# A minibinder against an Alphaproteobacteria GYD domain-containing protein

Target sequence: MPKYIIHGKTSSDFAAAMLNKPQDRYEMLLPFFEKFGIDVSEFVFTSGIDFNFVSVLQAPDDASVDAMVNIVYSTGNFSNISYARAYDSKEYKSVFELGHDKMSAYVSSMQVAGID

Starting binder: SPDLSLAEQVAEAFAEIAAIVRAGEDDALERALAVLDALLDRTKDDPDIYGVLLYYSDKLALMGSEVASRVIDRAERAVADYVERRRREQQ

Here is the predicted structure of the unmutated complex.
């Protein structure tokens, strides 16, 4: 499954709710992740940077992540939330290999045109 | 009402729970838990309940009440019970 990085800033209302009733938010979200077919490998709160939440997850497709992010944003628990498609190092080698395989056609085209 | 959607059933139950918490009577915890348990009993087989339940539990937490905290504890146990049941079914 494709991997994604999620990051955001939790809202003041979320902070107030958690301070009034502390909970392990990841554990509460397990049924939600199951509903979307999402596997979470990292679910962390951060400090000392502009955003305070990061997650790494795998999902079936981009639409599943967009739907999840829209639902999460609609709850008001985040003042800002976004995601990016992510690759581990082995996966990104394959991305480089794809480019490598196609660059020779570009170089050959330039050589044929006599651009040296 | 038996004709309400899942989201409407949860919203109605949490509106009642919030009213019980605000009233602050001596039996508030017993009454609030009875409302939640009745909701959970009639909706437990629909896995969609847990996201909606979490949403309203967060709103309830904003009240800062010990009764609200105890109701949220019960909601958390419902999630844990579902997760455990799913793990056993997948073995």
């Amino acid at each position: 499954m494709p991997k994604y990085i999620i990051h955001g800033k939790t809202s003041s209302d979320f902070a107030a709710a958690m301070l009034n009733k502390p909970q392990d938010r990841y554990e509460m979200l397990l049924p939600f992740f199951e509903k979307f077919g999402i596997d979470v490998s990292e679910f962390v709160f951060t400090s000392g940077i502009d955003f305070n939440f990061v997650s790494v997850l795998q999902a079936p497709d981009d639409a599943s992540v967009d739907a999840m992010v829209n639902i999460v944003y609609s709850t008001g628990n985040f003042s800002n939330i976004s995601y990016a498609r992510a690759y581990d190092s082995k996966e990104y080698k394959s991305v480089f290999e794809l480019g490598h395989d196609k660059m020779s056609a570009y170089v050959s085209s330039m050589q044929v045109a006599g651009i040296d | 009402s038996p004709d309400l959607s899942l989201a409407e059933q949860v919203a109605e139950a949490f509106a009642e729970i919030a009213a019980i918490v605000r009233a602050g009577e001596d039996d508030a915890l017993e009454r609030a838990l009875a409302v939640l348990d009745a909701l959970l009993d009639r909706t437990k087989d629909d896995p969609d309940i847990y996201g909606v339940l979490l949403y309203y539990s967060d709103k309830l937490a904003l009240m800062g009440s010990e009764v609200a905290s105890r109701v949220i504890d019960r909601a958390e146990r419902a999630v844990a019970d579902y997760v455990e049941r799913r793990r056993r079914e997948q073995q």

All structures were computed, and each change in binding reflects how a structure prediction model rated that variant's interface, not a measurement.

## The interface edge and binder helix 3

The first design introduced Q90R and performed about as well in silico as the starting binder. On binder helix 4, Gln90 had only grazed target Glu34, whereas Arg90 formed a salt bridge with it. An ion pair at the edge of an interface may add little. The starting binder remained the template, meaning the best design so far and the base for further substitutions.

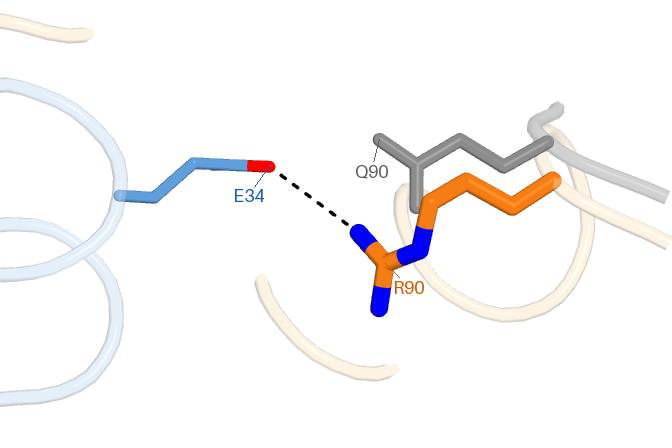
Q90R beside target Glu34, with the old side chain in gray, the new one in orange and target residues in blue. Throughout, dashed lines are the polar contacts of just the one model drawn; only those that persist from model to model count as bonds in the text.

Y55F with Y56Q was predicted to bind more weakly and was dropped. On binder helix 3, Tyr55 had rested against target Thr75, while Tyr56 had no stable target contact. The variant could not be placed reliably on the target, leaving the cause unclear.

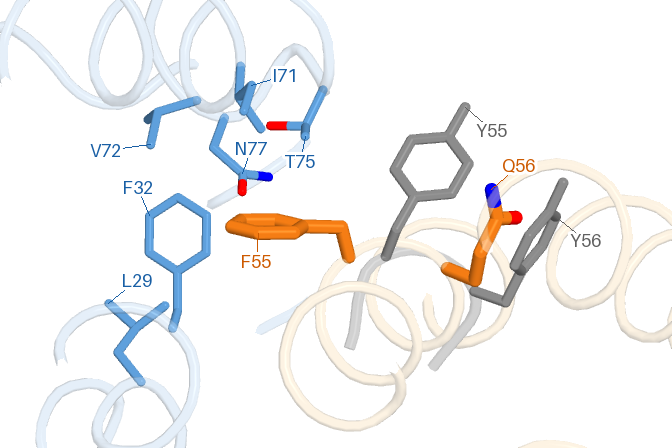
Y55F and Y56Q near target Leu29, Phe32, Thr75 and Asn77.

## Around binder positions 61 and 62

L62F underperformed the template in silico by a wide margin. Leu62 on binder helix 3 had nestled against target Asp13, Ala16 and Ala17, and no dependable complex emerged with Phe62. A larger, rigid ring may fit this stretch of target helix poorly.

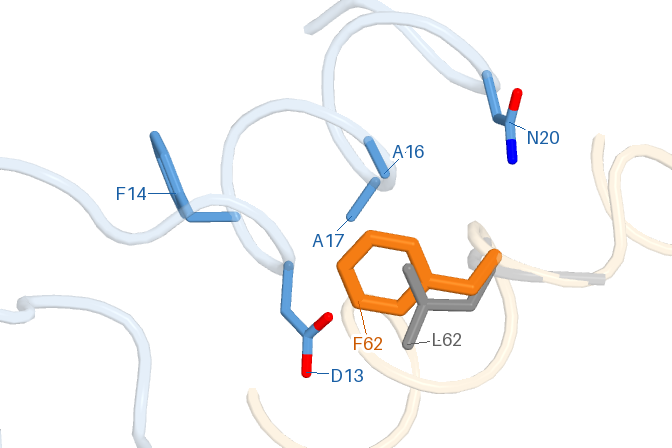
L62F overlaid on the template pose, near target Asp13, Ala16 and Ala17.

With A61L, predicted binding was much weaker. Binder Ala61 had touched target Ala17 and made a backbone hydrogen bond to target Asn20. The variant's position was uncertain, but such a close approach probably left no room for leucine.

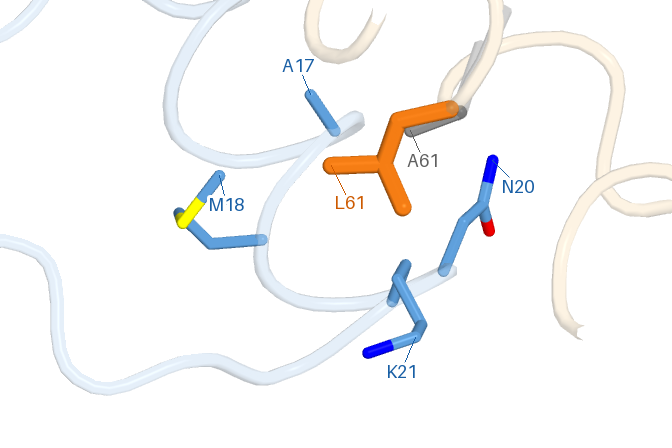
A61L overlaid on the template pose, near target Ala17, Met18, Asn20 and Lys21.

The design combining L62A and E76Q fell far short in silico and had no reliable binding mode. Alanine removed most of the side chain that had met target Ala16 and Ala17. On binder helix 4, Glu76 had formed a salt bridge with target Lys21, a hydrogen bond with target Gln23 and a packing contact with target Met28. Glutamine can hydrogen-bond but lacks the charge, so either substitution could have contributed.

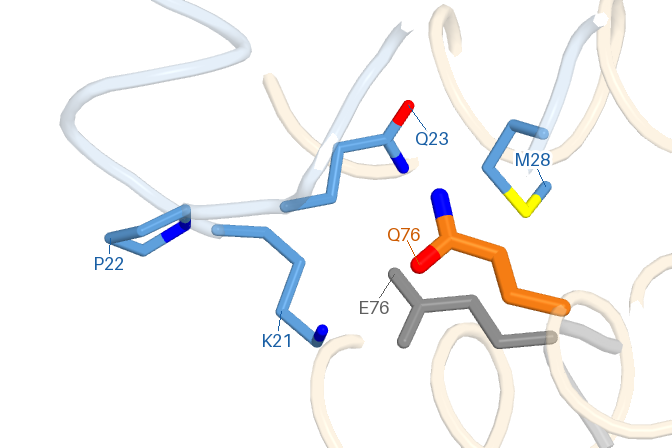
E76Q overlaid on the template pose, near target Lys21, Gln23 and Met28.

D58W together with L62Q was predicted to bind far more weakly, and its docking was unresolved. Asp58 on binder helix 3 had made a salt bridge to target Arg25 and a hydrogen bond to target Asn77. Tryptophan replaced that compact acid with a bulky ring, while Gln62 put a polar amide where leucine had met the target's alanines. Both were plausible mismatches.

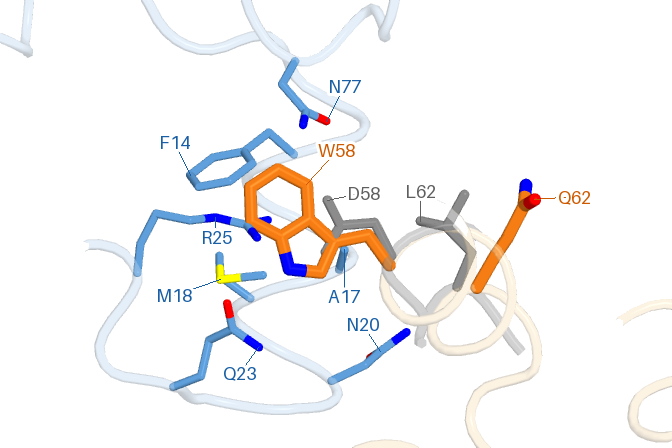
D58W and L62Q overlaid on the template pose, near target Ala17, Arg25 and Asn77.

Pairing L54Y with L62Y also underperformed heavily in silico, without a trustworthy complex. Binder Leu54 had lain against target Arg25, Met28 and Leu29. Tyrosine may have been too large or polar there, at binder position 62, or both. The starting binder was still the template.

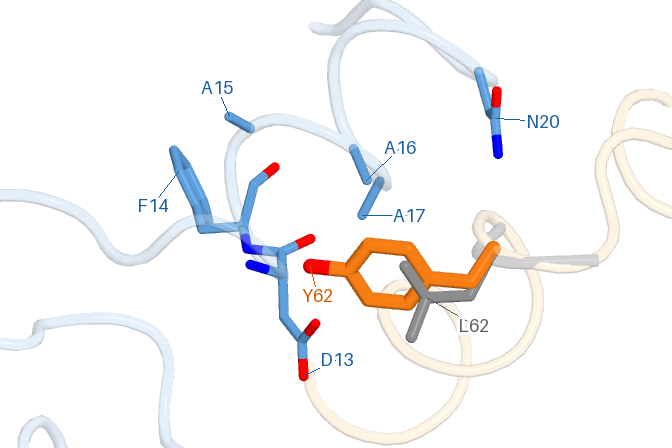
L62Y overlaid on the template pose, near target Asp13, Ala16 and Ala17.

## Around binder positions 80 and 83

Y55F with A80R outperformed the template in silico, and both substitutions were carried forward. Binder Phe55 still leaned on target Thr75, so that contact did not need the hydroxyl. On binder helix 4, Ala80 had made no lasting contact, but the longer Arg80 reached target Met28. Binder Glu76 also gained packing against target Gln23, while binder Ser69 lost its contact with target Lys21. Arginine's reach may explain the gain, although it was not tested alone.

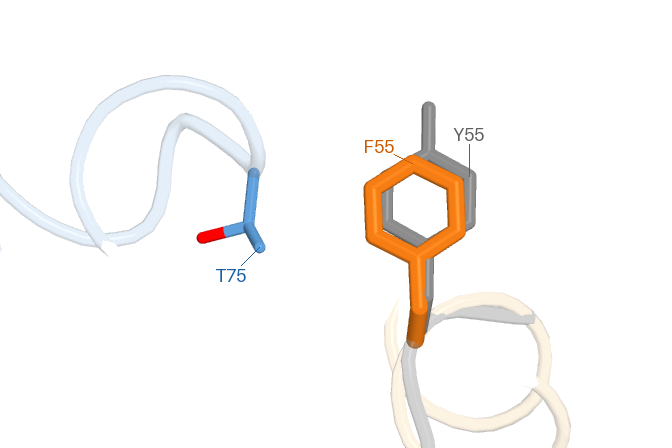
Y55F beside target Thr75.

Adding R77Q and V83T gave tighter predicted binding, and this design became the template. Neither residue at binder position 77 engaged the target steadily. Binder Val83 had touched target Leu30 and Pro31, whereas the similarly sized Thr83 kept only Leu30. Meanwhile, binder Arg80 gained packing and a salt bridge with target Glu27, so the benefit may have been indirect.

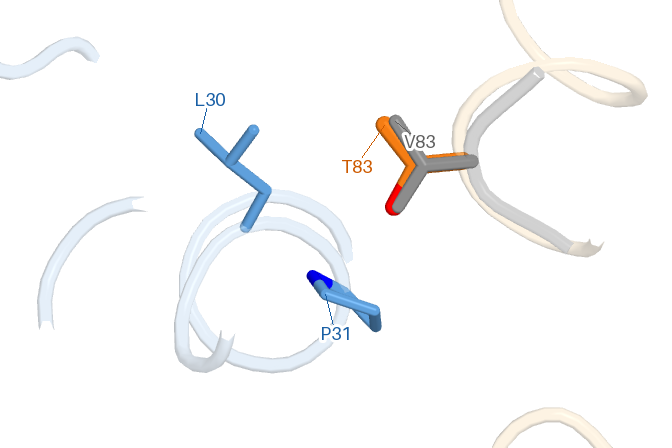
V83T beside target Leu30 and Pro31.

R80A and T83V, which restored the starting residues at those positions, greatly underperformed the new template in silico. Binder Val83 regained target Pro31, but Ala80 lost the packing and salt bridge with target Glu27, and binder Glu76 no longer packed against target Gln23. This suggested that binder Phe55 and Gln77 could not sustain the earlier gains by themselves.

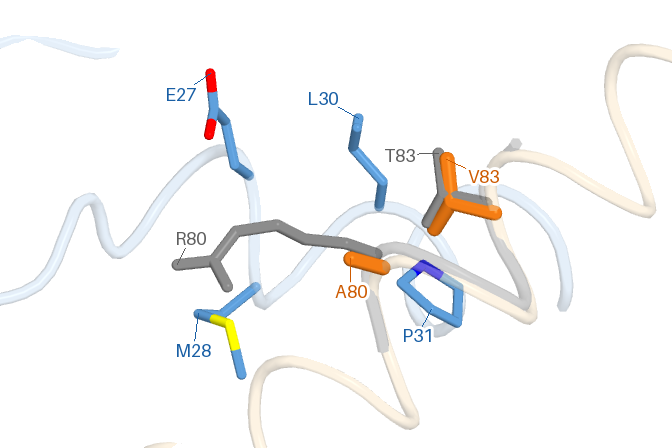
T83V and R80A near target Glu27, Met28, Leu30 and Pro31.

When R80A was paired with T83F, the design was predicted to bind much more weakly and could not be docked with confidence. Alanine could not replace arginine's interaction with target Glu27, and phenylalanine may have crowded target Leu30, where threonine had fitted.

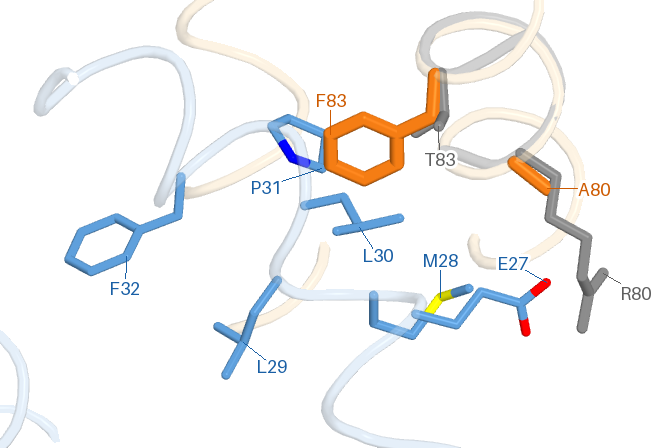
T83F and R80A overlaid on the template pose, near target Glu27, Leu30 and Pro31.

G64L with R80V fared far worse in silico, again without a reliable complex. Binder Gly64 sat in a loop and only brushed target Asn20; leucine may have strained a backbone shape that suited glycine. Valine at binder position 80 lacked the length and charge to pair with target Glu27.

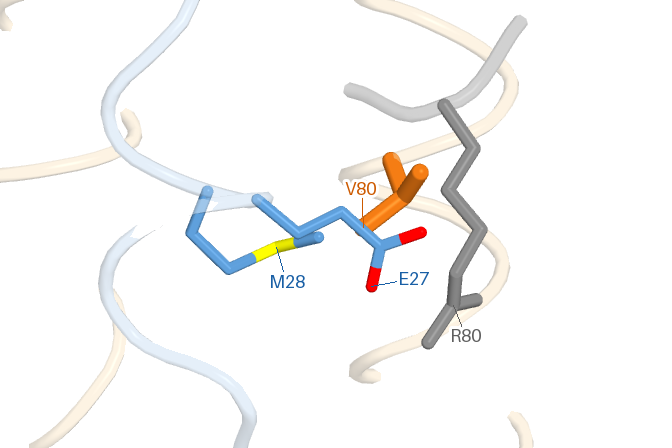
R80V overlaid on the template pose, near target Glu27 and Met28.

For I72Q plus T83W, predicted binding dropped sharply and the binder's placement was doubtful. Ile72 on binder helix 4 had packed against target Lys21, whose long hydrocarbon stem may suit a nonpolar partner better than glutamine. Tryptophan also added considerable bulk near target Leu30. The template was unchanged.

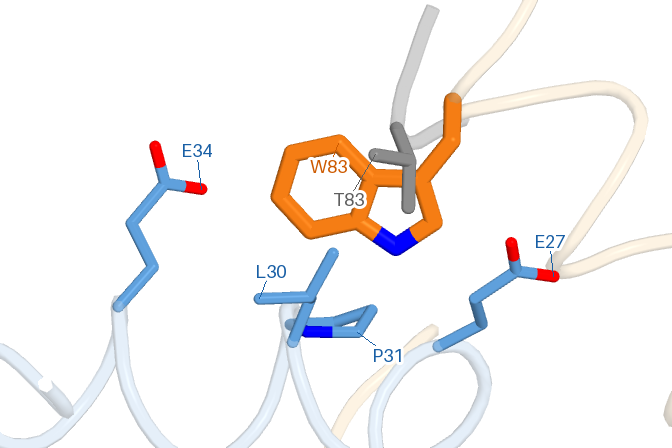
T83W near target Glu27, Leu30, Pro31 and Glu34.

## Around target Met28 and Pro31

The design carrying Y50S and L54E underperformed severely in silico and yielded no convincing arrangement. On binder helix 3, Tyr50 had covered target Pro31, and Leu54 had met target Arg25, Met28 and Leu29. Serine removed the ring and glutamate brought a charge to a largely nonpolar patch, probably costing more than any attraction to Arg25 could repay.

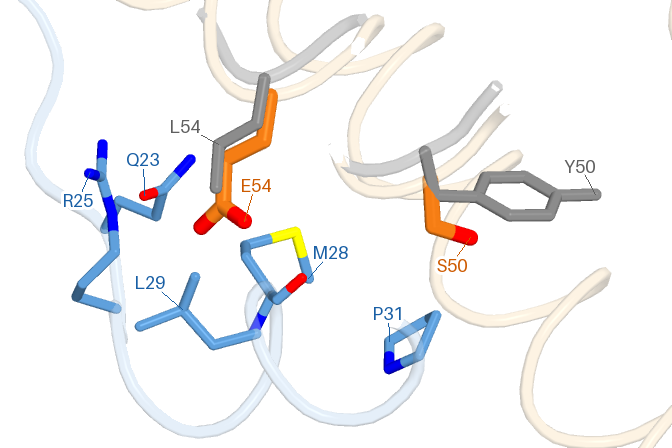
L54E and Y50S overlaid on the template pose, near target Arg25, Met28, Leu29 and Pro31.

V79I was predicted to bind more tightly and was kept in the template. On binder helix 4, Ile79 contacted target Met28 and Pro31, just as valine had. Its extra carbon may have filled the space against these nonpolar residues more completely.

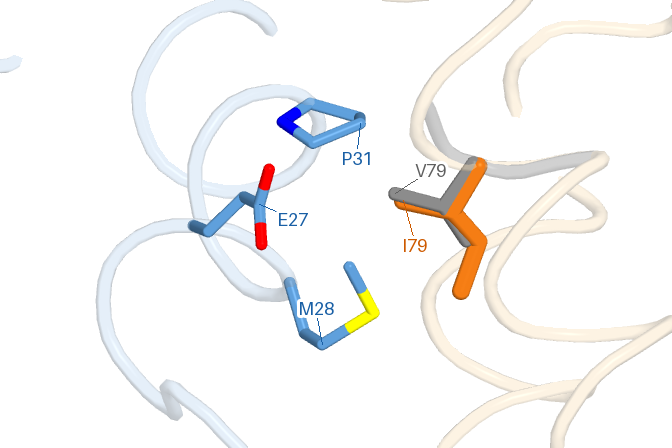
V79I near target Glu27, Met28 and Pro31.

Combining I79V with R80A left the design far behind that template in silico, with no dependable pose. It shortened both the side chain facing target Met28 and Pro31 and the one resting on target Glu27. Valine had already proved less favorable in the predictions, and losing arginine probably added to the cost.

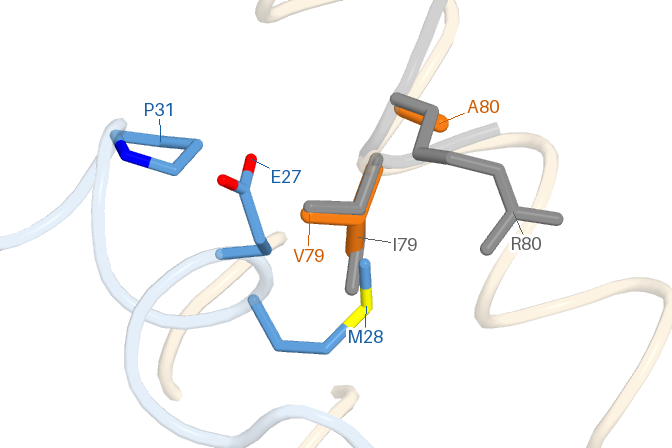
I79V and R80A near target Glu27, Met28 and Pro31.

Y82F with T83Y was predicted to bind far more weakly and was not kept. Binder Tyr82 had packed against target Pro31 and hydrogen-bonded to target Glu34, but Phe82, lacking the hydroxyl, held neither contact. Binder Tyr83 touched target Leu30 and Pro31, and binder Arg80 gained contact with target Met28. The lost hydrogen bond, a shift caused by the larger residue at position 83, or both may have outweighed those additions.

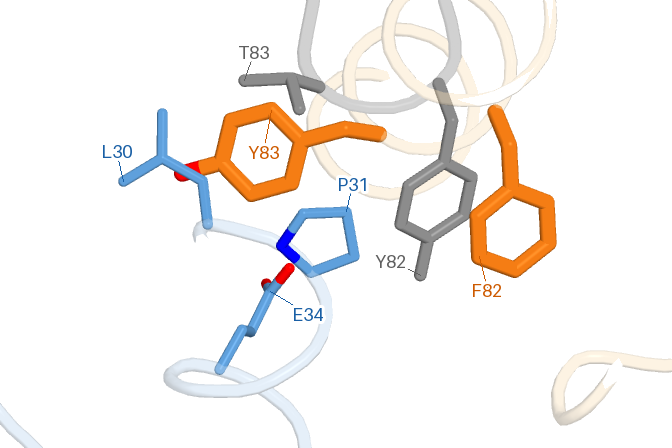
T83Y and Y82F near target Leu30, Pro31 and Glu34.

## The whole interface

The best design carried Y55F, R77Q, V79I, A80R and V83T. It far outperformed the starting binder in silico, and its interface was predicted with confidence.

Final binder: SPDLSLAEQVAEAFAEIAAIVRAGEDDALERALAVLDALLDRTKDDPDIYGVLLFYSDKLALMGSEVASRVIDRAEQAIRDYTERRRREQQ

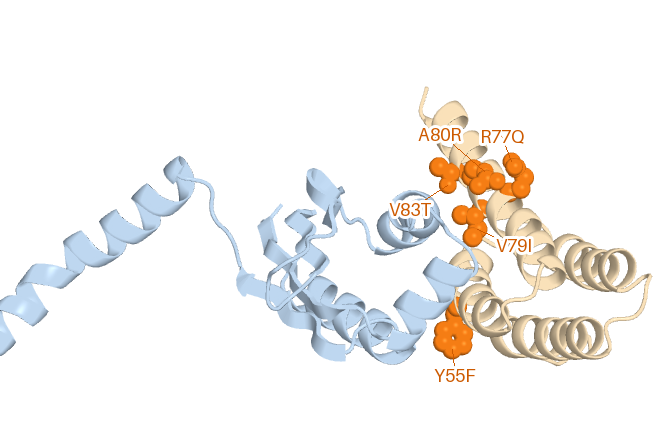
The final complex, with the target in pale blue, the binder in pale orange and side chains that differ from the start as orange spheres.

The predictions favored a binder whose helices 3 and 4 covered target Met28, Leu29 and Pro31 with Tyr50, Leu54, Ile79 and Tyr82. Isoleucine at position 79 was the only improvement isolated by a single substitution. Near target Ala17, they favored a small residue at binder position 61 and leucine at 62.

Complementary charges surrounded this packing: binder Asp48 met target Lys35, binder Asp58 met target Arg25, binder Asp73 and Glu76 met target Lys21, and binder Arg86 met target Glu34. The preferred designs also had a long, positive Arg80 near target Glu27, a compact Thr83 and the hydroxyl of Tyr82, although that evidence came from paired substitutions.

The predictions argued most directly against extra bulk at binder positions 61 and 62. With less certainty, they disfavored aromatic residues at 83, short side chains at 80, polar replacements in the nonpolar patch and removal of the acids at 58 and 76.